Client: Which surface of the target does this nanobody cover?

The target is MlaB, a gammaproteobacterial phospholipid transport system protein: MSESLSWMQTGDTLALSGELDQDVLLPLWEMREEAVKGVTCIDLSRVSRVDTGGLALLLHLIDLAKKQGNNVTLQGVNDKVYTLAKLYNLPADVLPR

The starting nanobody is: QVQLVESGGGMVQPGGSLRLSCAASGFTLSDSLSSWVRRAPGKGPEWVSTISGSGGIRNYADSVKGRFTISRDNAKNTLYLQMNSLKPEDTALYYCAAFAFENMREHWGQGTQVTVSS

In silico complex, binder last:
Amino acid sequence: MSESLSWMQTGDTLALSGELDQDVLLPLWEMREEAVKGVTCIDLSRVSRVDTGGLALLLHLIDLAKKQGNNVTLQGVNDKVYTLAKLYNLPADVLPR
Amino acid sequence: QVQLVESGGGMVQPGGSLRLSCAASGFTLSDSLSSWVRRAPGKGPEWVSTISGSGGIRNYADSVKGRFTISRDNAKNTLYLQMNSLKPEDTALYYCAAFAFENMREHWGQGTQVTVSS
Repeated sequence: MSESLSWMQTGDTLALSGELDQDVLLPLWEMREEAVKGVTCIDLSRVSRVDTGGLALLLHLIDLAKKQGNNVTLQGVNDKVYTLAKLYNLPADVLPR
Repeated sequence: QVQLVESGGGMVQPGGSLRLSCAASGFTLSDSLSSWVRRAPGKGPEWVSTISGSGGIRNYADSVKGRFTISRDNAKNTLYLQMNSLKPEDTALYYCAAFAFENMREHWGQGTQVTVSS
């Protein structure tokens, strides 16, 4: 059973779970401003799959948090997410080491 | 109806400059992640540059850093690529692409040809 996308904010961390896939992004998109409120870290350790739509939304969330005055770093980046992020040359300040 | 229309391609000598434009209709570019992608003869697509919805994130392929600049005019709903110090290896069909959050779909233009030769 493939998992849909879910999220939970604990303190200043937004934890994402499931797939970051264009077919499941709409609920997070609709809640985007609340989801990133006060967030300085997005934890991807429970994200199993990312496509280009998922990466697009992730970048938008980072961008939205920055507009709210918060710099966001990514944590728990697995090999698939890292590979896709490197293809789009994401800034070093959002990627782990 | 969603549409992306590129323009501004052409033939230029090495060292020259061009500015590509991509006019979007049917969705708002500031609610998208927008990119330029190019395809050289006999090669697959190569990502060139991406701009986020607010413009706060702008990334470039290493092969074009320092020479190309991505930008967007929200009032005109138009994406740009300023290409300076052009080289023969920049010769390609340049596509405008956007992932639109309004419908969660990726959209592409028809491409505009850039040819850099003596």

Consultant: It covers a largely helical face and the adjoining loops. The target offers nonpolar side chains around Leu25, Trp29 and Ala56, a charged patch at Asp63, and a stretch from Leu87 to Pro91. Numbering runs sequentially along each chain, without an antibody scheme. All structures and binding changes here are computed, and none is confirmed by measurement.

Client: The binder's Phe99, in CDR3, rests against the target's Gln22, Leu25, Gly53 and Ala56. Tyrosine in place of Phe99 would impair recognition. True?

Consultant: True, predicted recognition is greatly impaired. No reliable bound arrangement emerges, so I can only infer that the added hydroxyl suits this snug site poorly. The starting design remains the parent, the best so far, on which the next mutant is built.

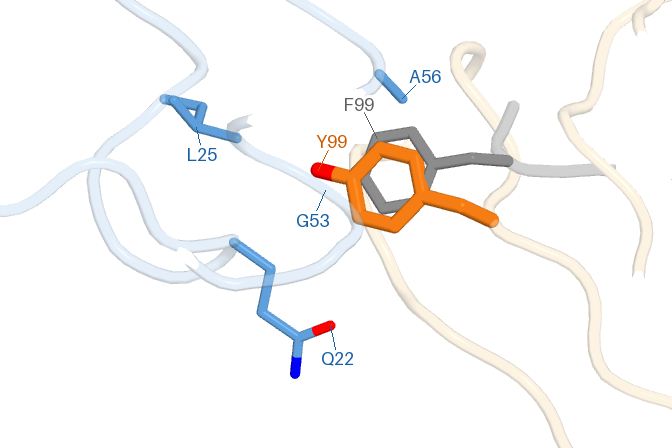
Tyrosine (orange) in place of Phe99 (gray), with the target's Gln22, Leu25, Gly53 and Ala56 in blue. Throughout, dashed lines are the polar contacts of just the one model drawn; the discussion ignores those that don't recur across predictions.

Client: Met104 in CDR3 lies against the target's Leu25, Leu26 and Trp29. Does leucine in place of Met104 tighten or loosen the modelled complex?

Consultant: It loosens it severely, and the parent stays. The mutant has no dependable placement. Leucine is also hydrophobic, so its branched shape may be the trouble.

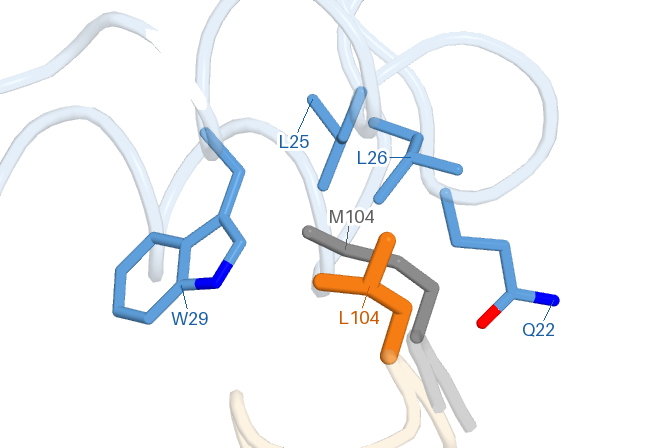
Leucine in place of Met104, with the target's Gln22, Leu25, Leu26 and Trp29.

Client: Phe101 in CDR3 touches the target's Trp29, Ala56, Leu57 and His60. Is leucine in place of Phe101 likely to gain or lose affinity?

Consultant: Likely neither, so the parent is kept. Leucine reaches the same target residues, suggesting that a smaller hydrophobic side chain can do the ring's job.

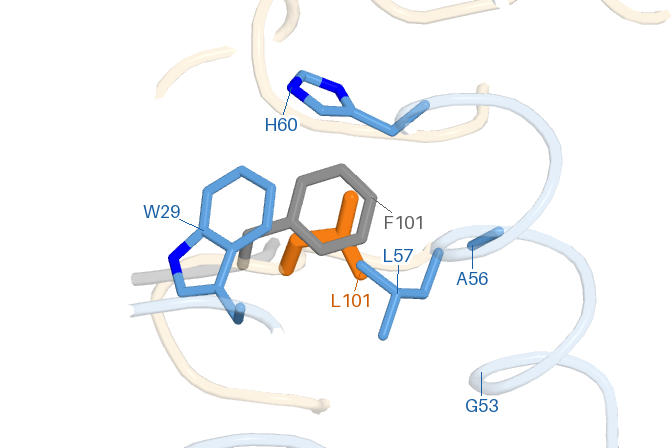
Leucine in place of Phe101, beside the target's Trp29, Ala56, Leu57 and His60.

Client: Leu33 in CDR1 meets the target's Ala56 and Leu59. Is binding lower or higher with tryptophan in place of Leu33?

Consultant: Neither; predicted binding is essentially the same, and leucine stays. Tryptophan finds the same partners, so its extra bulk apparently adds little.

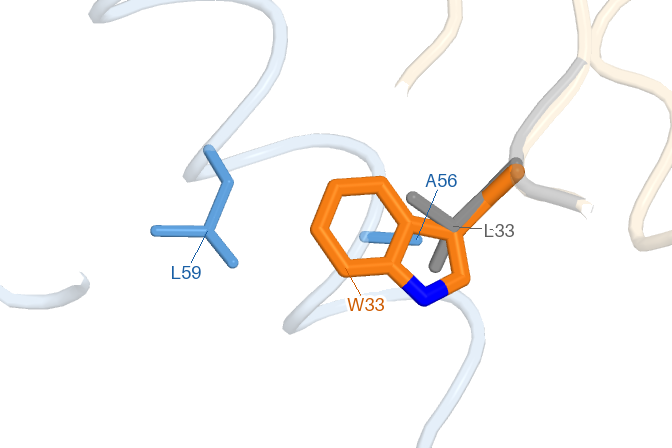
Tryptophan in place of Leu33, with the target's Ala56 and Leu59.

Client: Ser35 in CDR1 has no lasting contact with the target. Does tryptophan in place of Ser35 compromise recognition?

Consultant: No, predicted recognition improves, and this mutant becomes the parent. Trp35 reaches the target's Thr52 and Tyr88. Its broad ring probably fills space that serine leaves empty, outweighing a lost backbone hydrogen bond between binder Tyr60 and target Asn89.

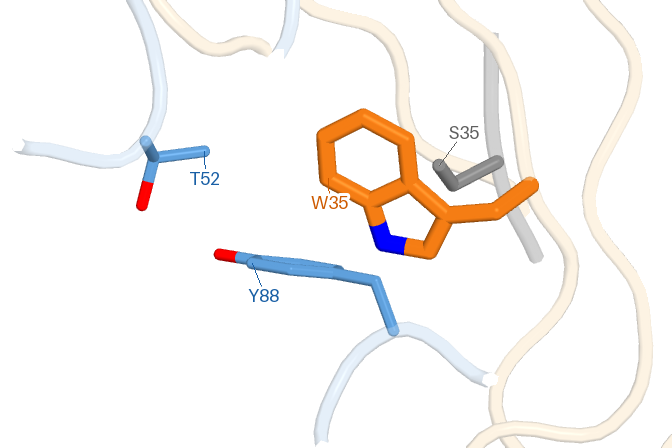
Tryptophan in place of Ser35, with the target's Thr52 and Tyr88.

Client: Ser54 in CDR2 hydrogen-bonds to the target's Asp63 through both side chain and backbone, and touches its Lys67. Does glutamate in place of Ser54 help or hurt?

Consultant: Neither, by prediction, so serine stays. Glutamate forms a salt bridge with Lys67, and the binder's Gly55 and Gly56 gain backbone bonds to Asp63. Losing the serine hydroxyl and putting a negative charge beside Asp63 may cancel those gains.

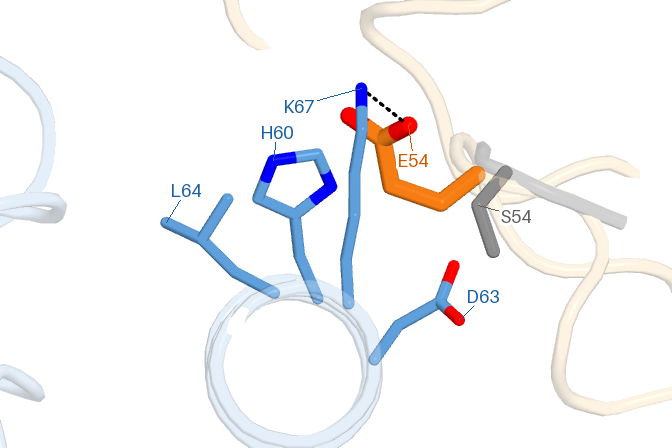
Glutamate in place of Ser54, near the target's His60, Asp63, Leu64 and Lys67.

Client: Valine in place of Met104, which contacts the target's Leu25, Leu26 and Trp29, would impair recognition. True?

Consultant: True, predicted recognition falls sharply, and the parent stands. No convincing complex forms in the model. Valine, like leucine, is branched and shorter than methionine, so this patch may need reach and flexibility.

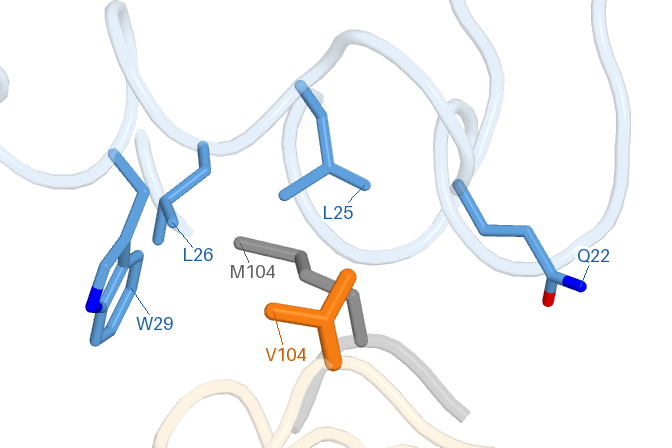
Valine in place of Met104, with the target's Gln22, Leu25, Leu26 and Trp29.

Client: Gly56 in CDR2 only grazes the target's Asp63 and Lys66. Does tyrosine in place of Gly56 tighten or loosen the complex?

Consultant: Neither; the modelled complex is about as tight, and the substitution is set aside. The ring lies against Lys66, but contact with a flexible, charged side chain may be worth little.

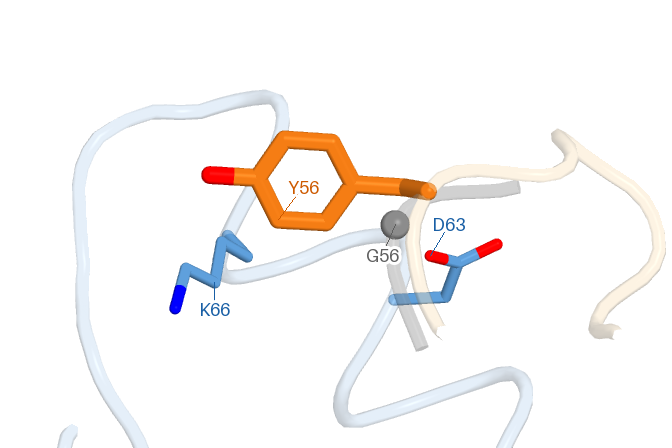
Tyrosine in place of Gly56, beside the target's Asp63 and Lys66.

Client: Consider methionine in place of Phe99, whose ring covers the target's Gln22, Leu25, Gly53 and Ala56. Is affinity likely to rise or fall?

Consultant: It is likely to fall, so phenylalanine stays. On the target, methionine keeps Gly53 and Ala56 and picks up Thr52, but gives up Gln22 and Leu25. A flat ring probably covers this surface better than a thin chain.

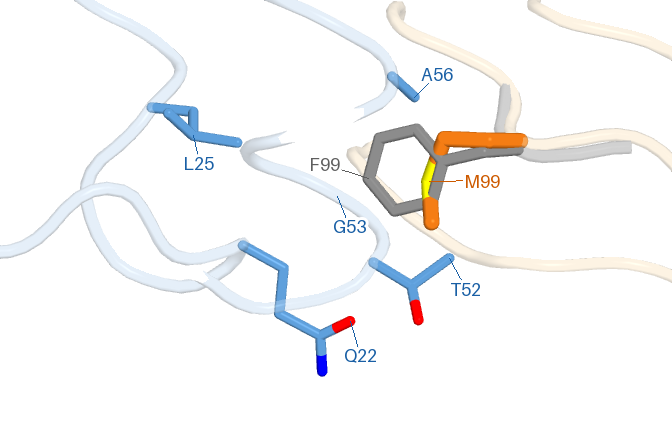
Methionine in place of Phe99, with the target's Gln22, Leu25, Thr52, Gly53 and Ala56.

Client: The binder's Phe101 sits among the target's Trp29, Ala56, Leu57 and His60. Is binding lower or higher with asparagine in its place?

Consultant: Much lower, as predicted, and the parent is unchanged. The mutant cannot be placed with confidence. Since leucine is tolerated here, the likely problem is a small polar amide in mostly nonpolar surroundings.

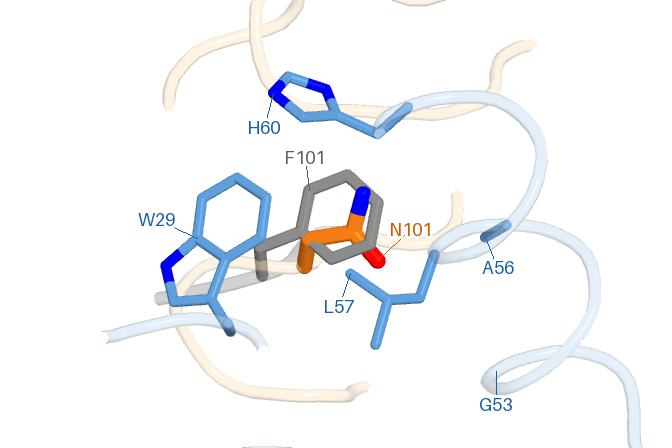
Asparagine in place of Phe101, with the target's Trp29, Ala56, Leu57 and His60.

Client: In the parent's CDR2, Gly56 skims the target's Asp63 and Lys66, while Ile57 touches its Leu59, Asp63 and Pro91. Does serine in place of Gly56, together with methionine in place of Ile57, compromise recognition?

Consultant: No, computed recognition improves, and both substitutions enter the parent. Ser56 hydrogen-bonds to Asp63, and Met57 lies against the target's Ile62, Asp63 and Pro91. The new bond is a plausible cause, but this mutant alone cannot assign credit.

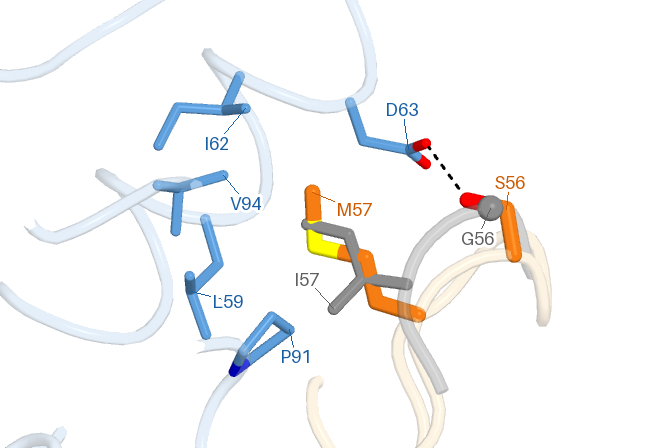
Serine in place of Gly56 and methionine in place of Ile57, with the target's Leu59, Ile62, Asp63, Pro91 and Val94.

Client: Binder Phe99 contacts the target's Gln22, Leu25, Gly53 and Ala56, and binder Phe101 its Trp29, Ala56, Leu57 and His60. Does tyrosine in place of Phe99, plus leucine in place of Phe101, help or hurt?

Consultant: It hurts predicted binding, and neither is kept. Leu101 retains the old partners, while Tyr99 trades the target's Leu25 for Thr52. A salt bridge from binder Arg105 to target Asp23 also disappears. The earlier single substitutions point to tyrosine as the likelier cause.

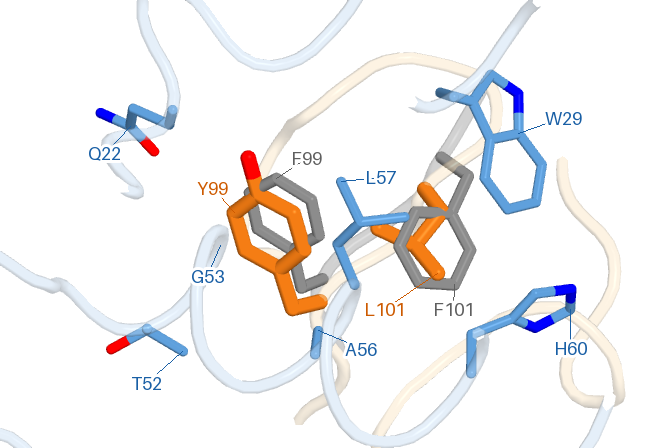
Tyrosine in place of Phe99 and leucine in place of Phe101, with the target's Gln22, Trp29, Thr52, Ala56 and His60.

Client: Arg58 in CDR2 makes no persistent contact with the target. Tyrosine in place of Arg58 would impair recognition. True?

Consultant: Not true; recognition is predicted to improve, and Tyr58 joins the parent. It merely brushes the target's Pro91, which hardly explains the gain. The effect may be indirect: binder Asp31 gains a backbone hydrogen bond to target His60, and binder Leu33 reaches target Leu55, although binder Trp47 loses some contacts.

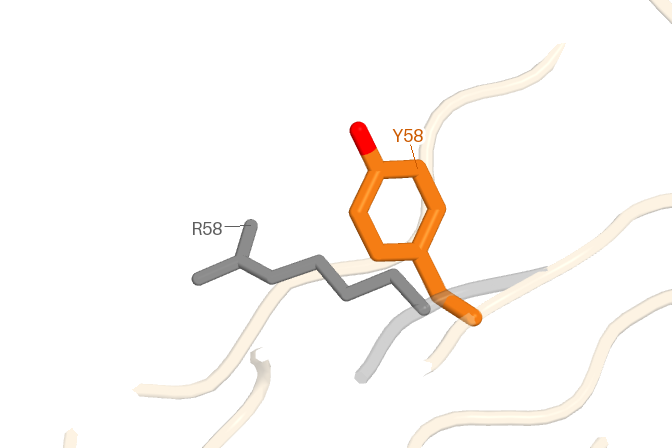
Tyrosine in place of Arg58, with no target residue near enough to be drawn.

Client: In this parent, Phe99 still meets the target's Gln22, Leu25, Gly53 and Ala56. Does tyrosine in place of Phe99 tighten or loosen the complex here?

Consultant: It loosens the modelled complex, so phenylalanine stays. Tyrosine holds only Gly53 and Ala56, and binder Met104 slips off target Leu25. The bridge from binder Arg105 to target Asp23 is lost again. Making room for the hydroxyl probably disturbs the neighbouring part of CDR3.

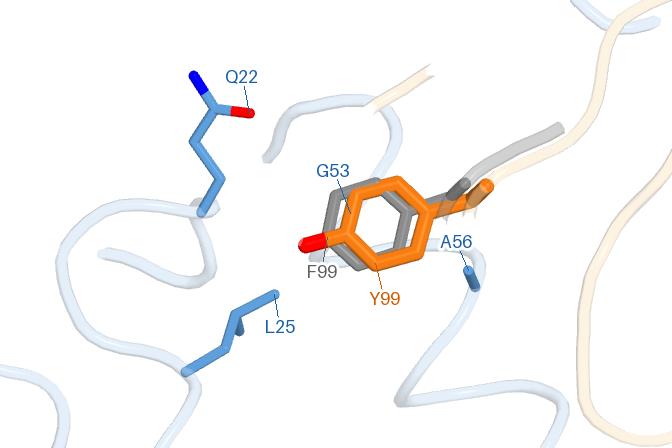
Tyrosine in place of Phe99, beside the target's Gln22, Leu25, Gly53 and Ala56.

Client: The binder's Ser56 hydrogen-bonds to the target's Asp63. Is a mutant with glycine back in place of Ser56 likely to gain or lose affinity?

Consultant: Likely to lose it, and serine is retained. Glycine has no stable hold on the target, and the recently gained contacts of binder Asp31 and Leu33 vanish. This isolates Ser56 as useful, probably because its hydroxyl pairs with the Asp63 carboxylate.

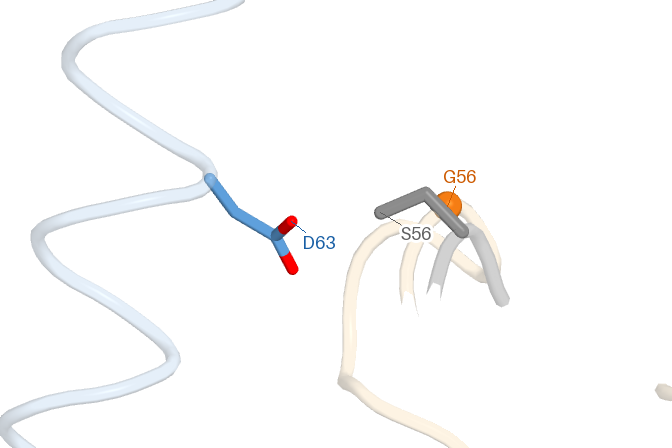
Glycine in place of Ser56, with the target's Asp63.

Client: The parent's Met104 still spans the target's Leu25, Leu26 and Trp29. Is binding lower or higher with leucine in place of Met104 now?

Consultant: Far lower in the prediction, so methionine stays. Leucine touches only Leu26, which supports the idea that a long, unbranched chain is needed to span the patch.

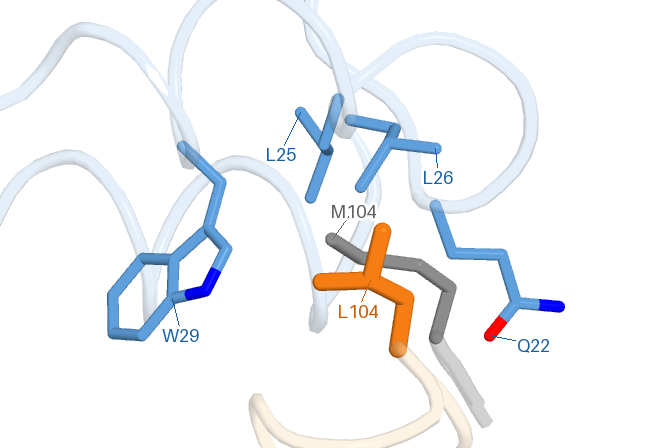
Leucine in place of Met104, near the target's Gln22, Leu25, Leu26 and Trp29.

Client: The binder's Trp35 leans on the target's Thr52 and Tyr88. Does serine back in place of Trp35 compromise recognition?

Consultant: Yes, predicted recognition is badly compromised, and tryptophan stays. Serine reaches neither residue, and binder Thr50 loses touch with target Leu90. The later substitutions apparently cannot make up for the missing ring.

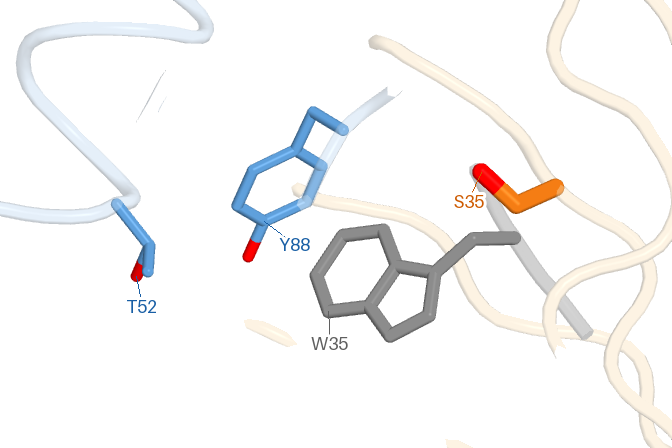
Serine in place of Trp35, with the target's Thr52 and Tyr88.

Client: In CDR2, Ser52 now just brushes the target's Asp63, while Ser54 rests on it and hydrogen-bonds to it. Does proline in place of Ser52, with glutamate in place of Ser54, help or hurt?

Consultant: It hurts computed binding, so both serines stay. Both new residues touch Asp63, and Glu54 also meets the target's Leu64 and forms a salt bridge with its Lys67, but hydrogen-bonds to Asp63 only through the backbone. Glutamate alone is neutral in an earlier parent, so proline may be straining the loop, though its effect is not isolated.

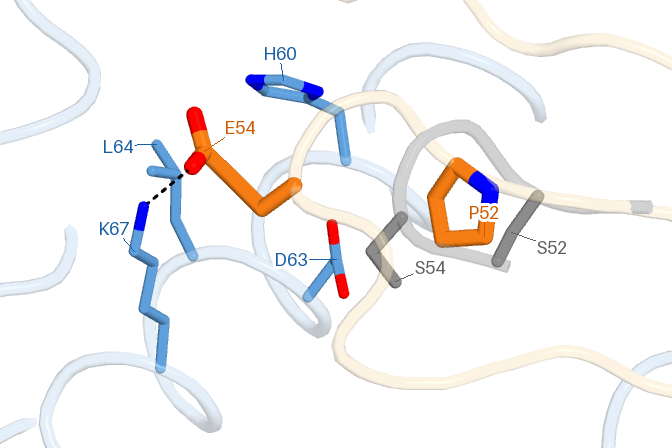
Proline in place of Ser52 and glutamate in place of Ser54, with the target's His60, Asp63, Leu64 and Lys67.

Client: The binder's Met57 now touches the target's Leu59, Pro91 and Val94. Isoleucine back in place of Met57 would impair recognition. True?

Consultant: Not true; predicted recognition improves, and this mutant becomes the parent. Isoleucine touches only Pro91, so its own contacts do not explain the result. The binder may sit better nearby: its Trp47 regains target Leu87 and swaps packing on target Asn89 for a backbone hydrogen bond, and its Thr50 meets target Tyr88. The earlier paired gain therefore probably comes from Ser56.

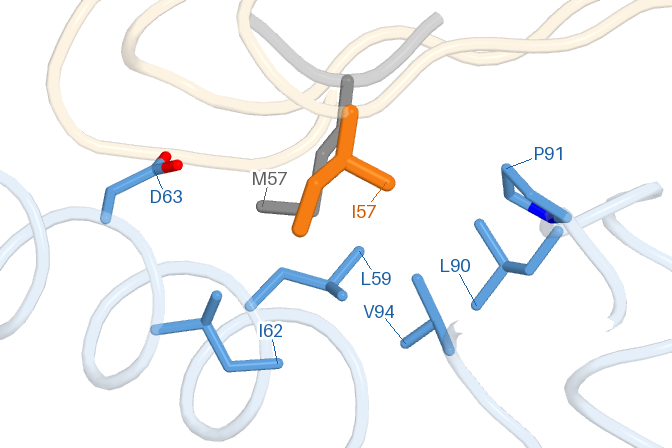
Isoleucine in place of Met57, with the target's Leu59, Ile62, Asp63, Leu90, Pro91 and Val94.

Client: Which design is best overall?

Consultant: That last parent, which is predicted to bind far better than the start. It carries tryptophan in place of Ser35, serine in place of Gly56 and tyrosine in place of Arg58.

Its sequence is: QVQLVESGGGMVQPGGSLRLSCAASGFTLSDSLSWWVRRAPGKGPEWVSTISGSGSIYNYADSVKGRFTISRDNAKNTLYLQMNSLKPEDTALYYCAAFAFENMREHWGQGTQVTVSS

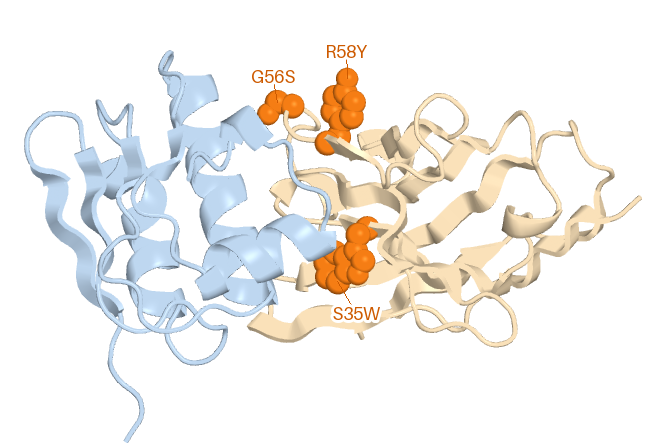
The whole final complex, with the target pale blue, the binder pale orange and the side chains that differ from the start as orange spheres.

Client: So what does this target want from a binder?

Consultant: The predictions favor closely fitted hydrophobic side chains over the target's helices. Binder position 99 suits a plain phenyl ring over the target's Gly53 and Ala56. Position 101 accepts phenylalanine or leucine, and 104 suits a flexible methionine across the target's Leu25, Leu26 and Trp29. At binder position 35, a large tryptophan ring reaches the target's Thr52 and Tyr88.

Around the target's Asp63, they favor small hydrogen-bond donors, the serines at binder positions 54 and 56. Isoleucine at 57 and tyrosine at 58 are also preferred, perhaps indirectly, while the binder's Trp47, Thr50 and Asn59 hold the target's stretch from Leu87 to Pro91.

In the binder, they disfavor tyrosine or methionine at 99, polar asparagine at 101, branched leucine or valine at 104, and proline at 52 combined with glutamate at 54. Extra bulk at 33 or 56, or a salt bridge from 54, brings no predicted gain, so a new contact alone is not enough reason to keep a substitution.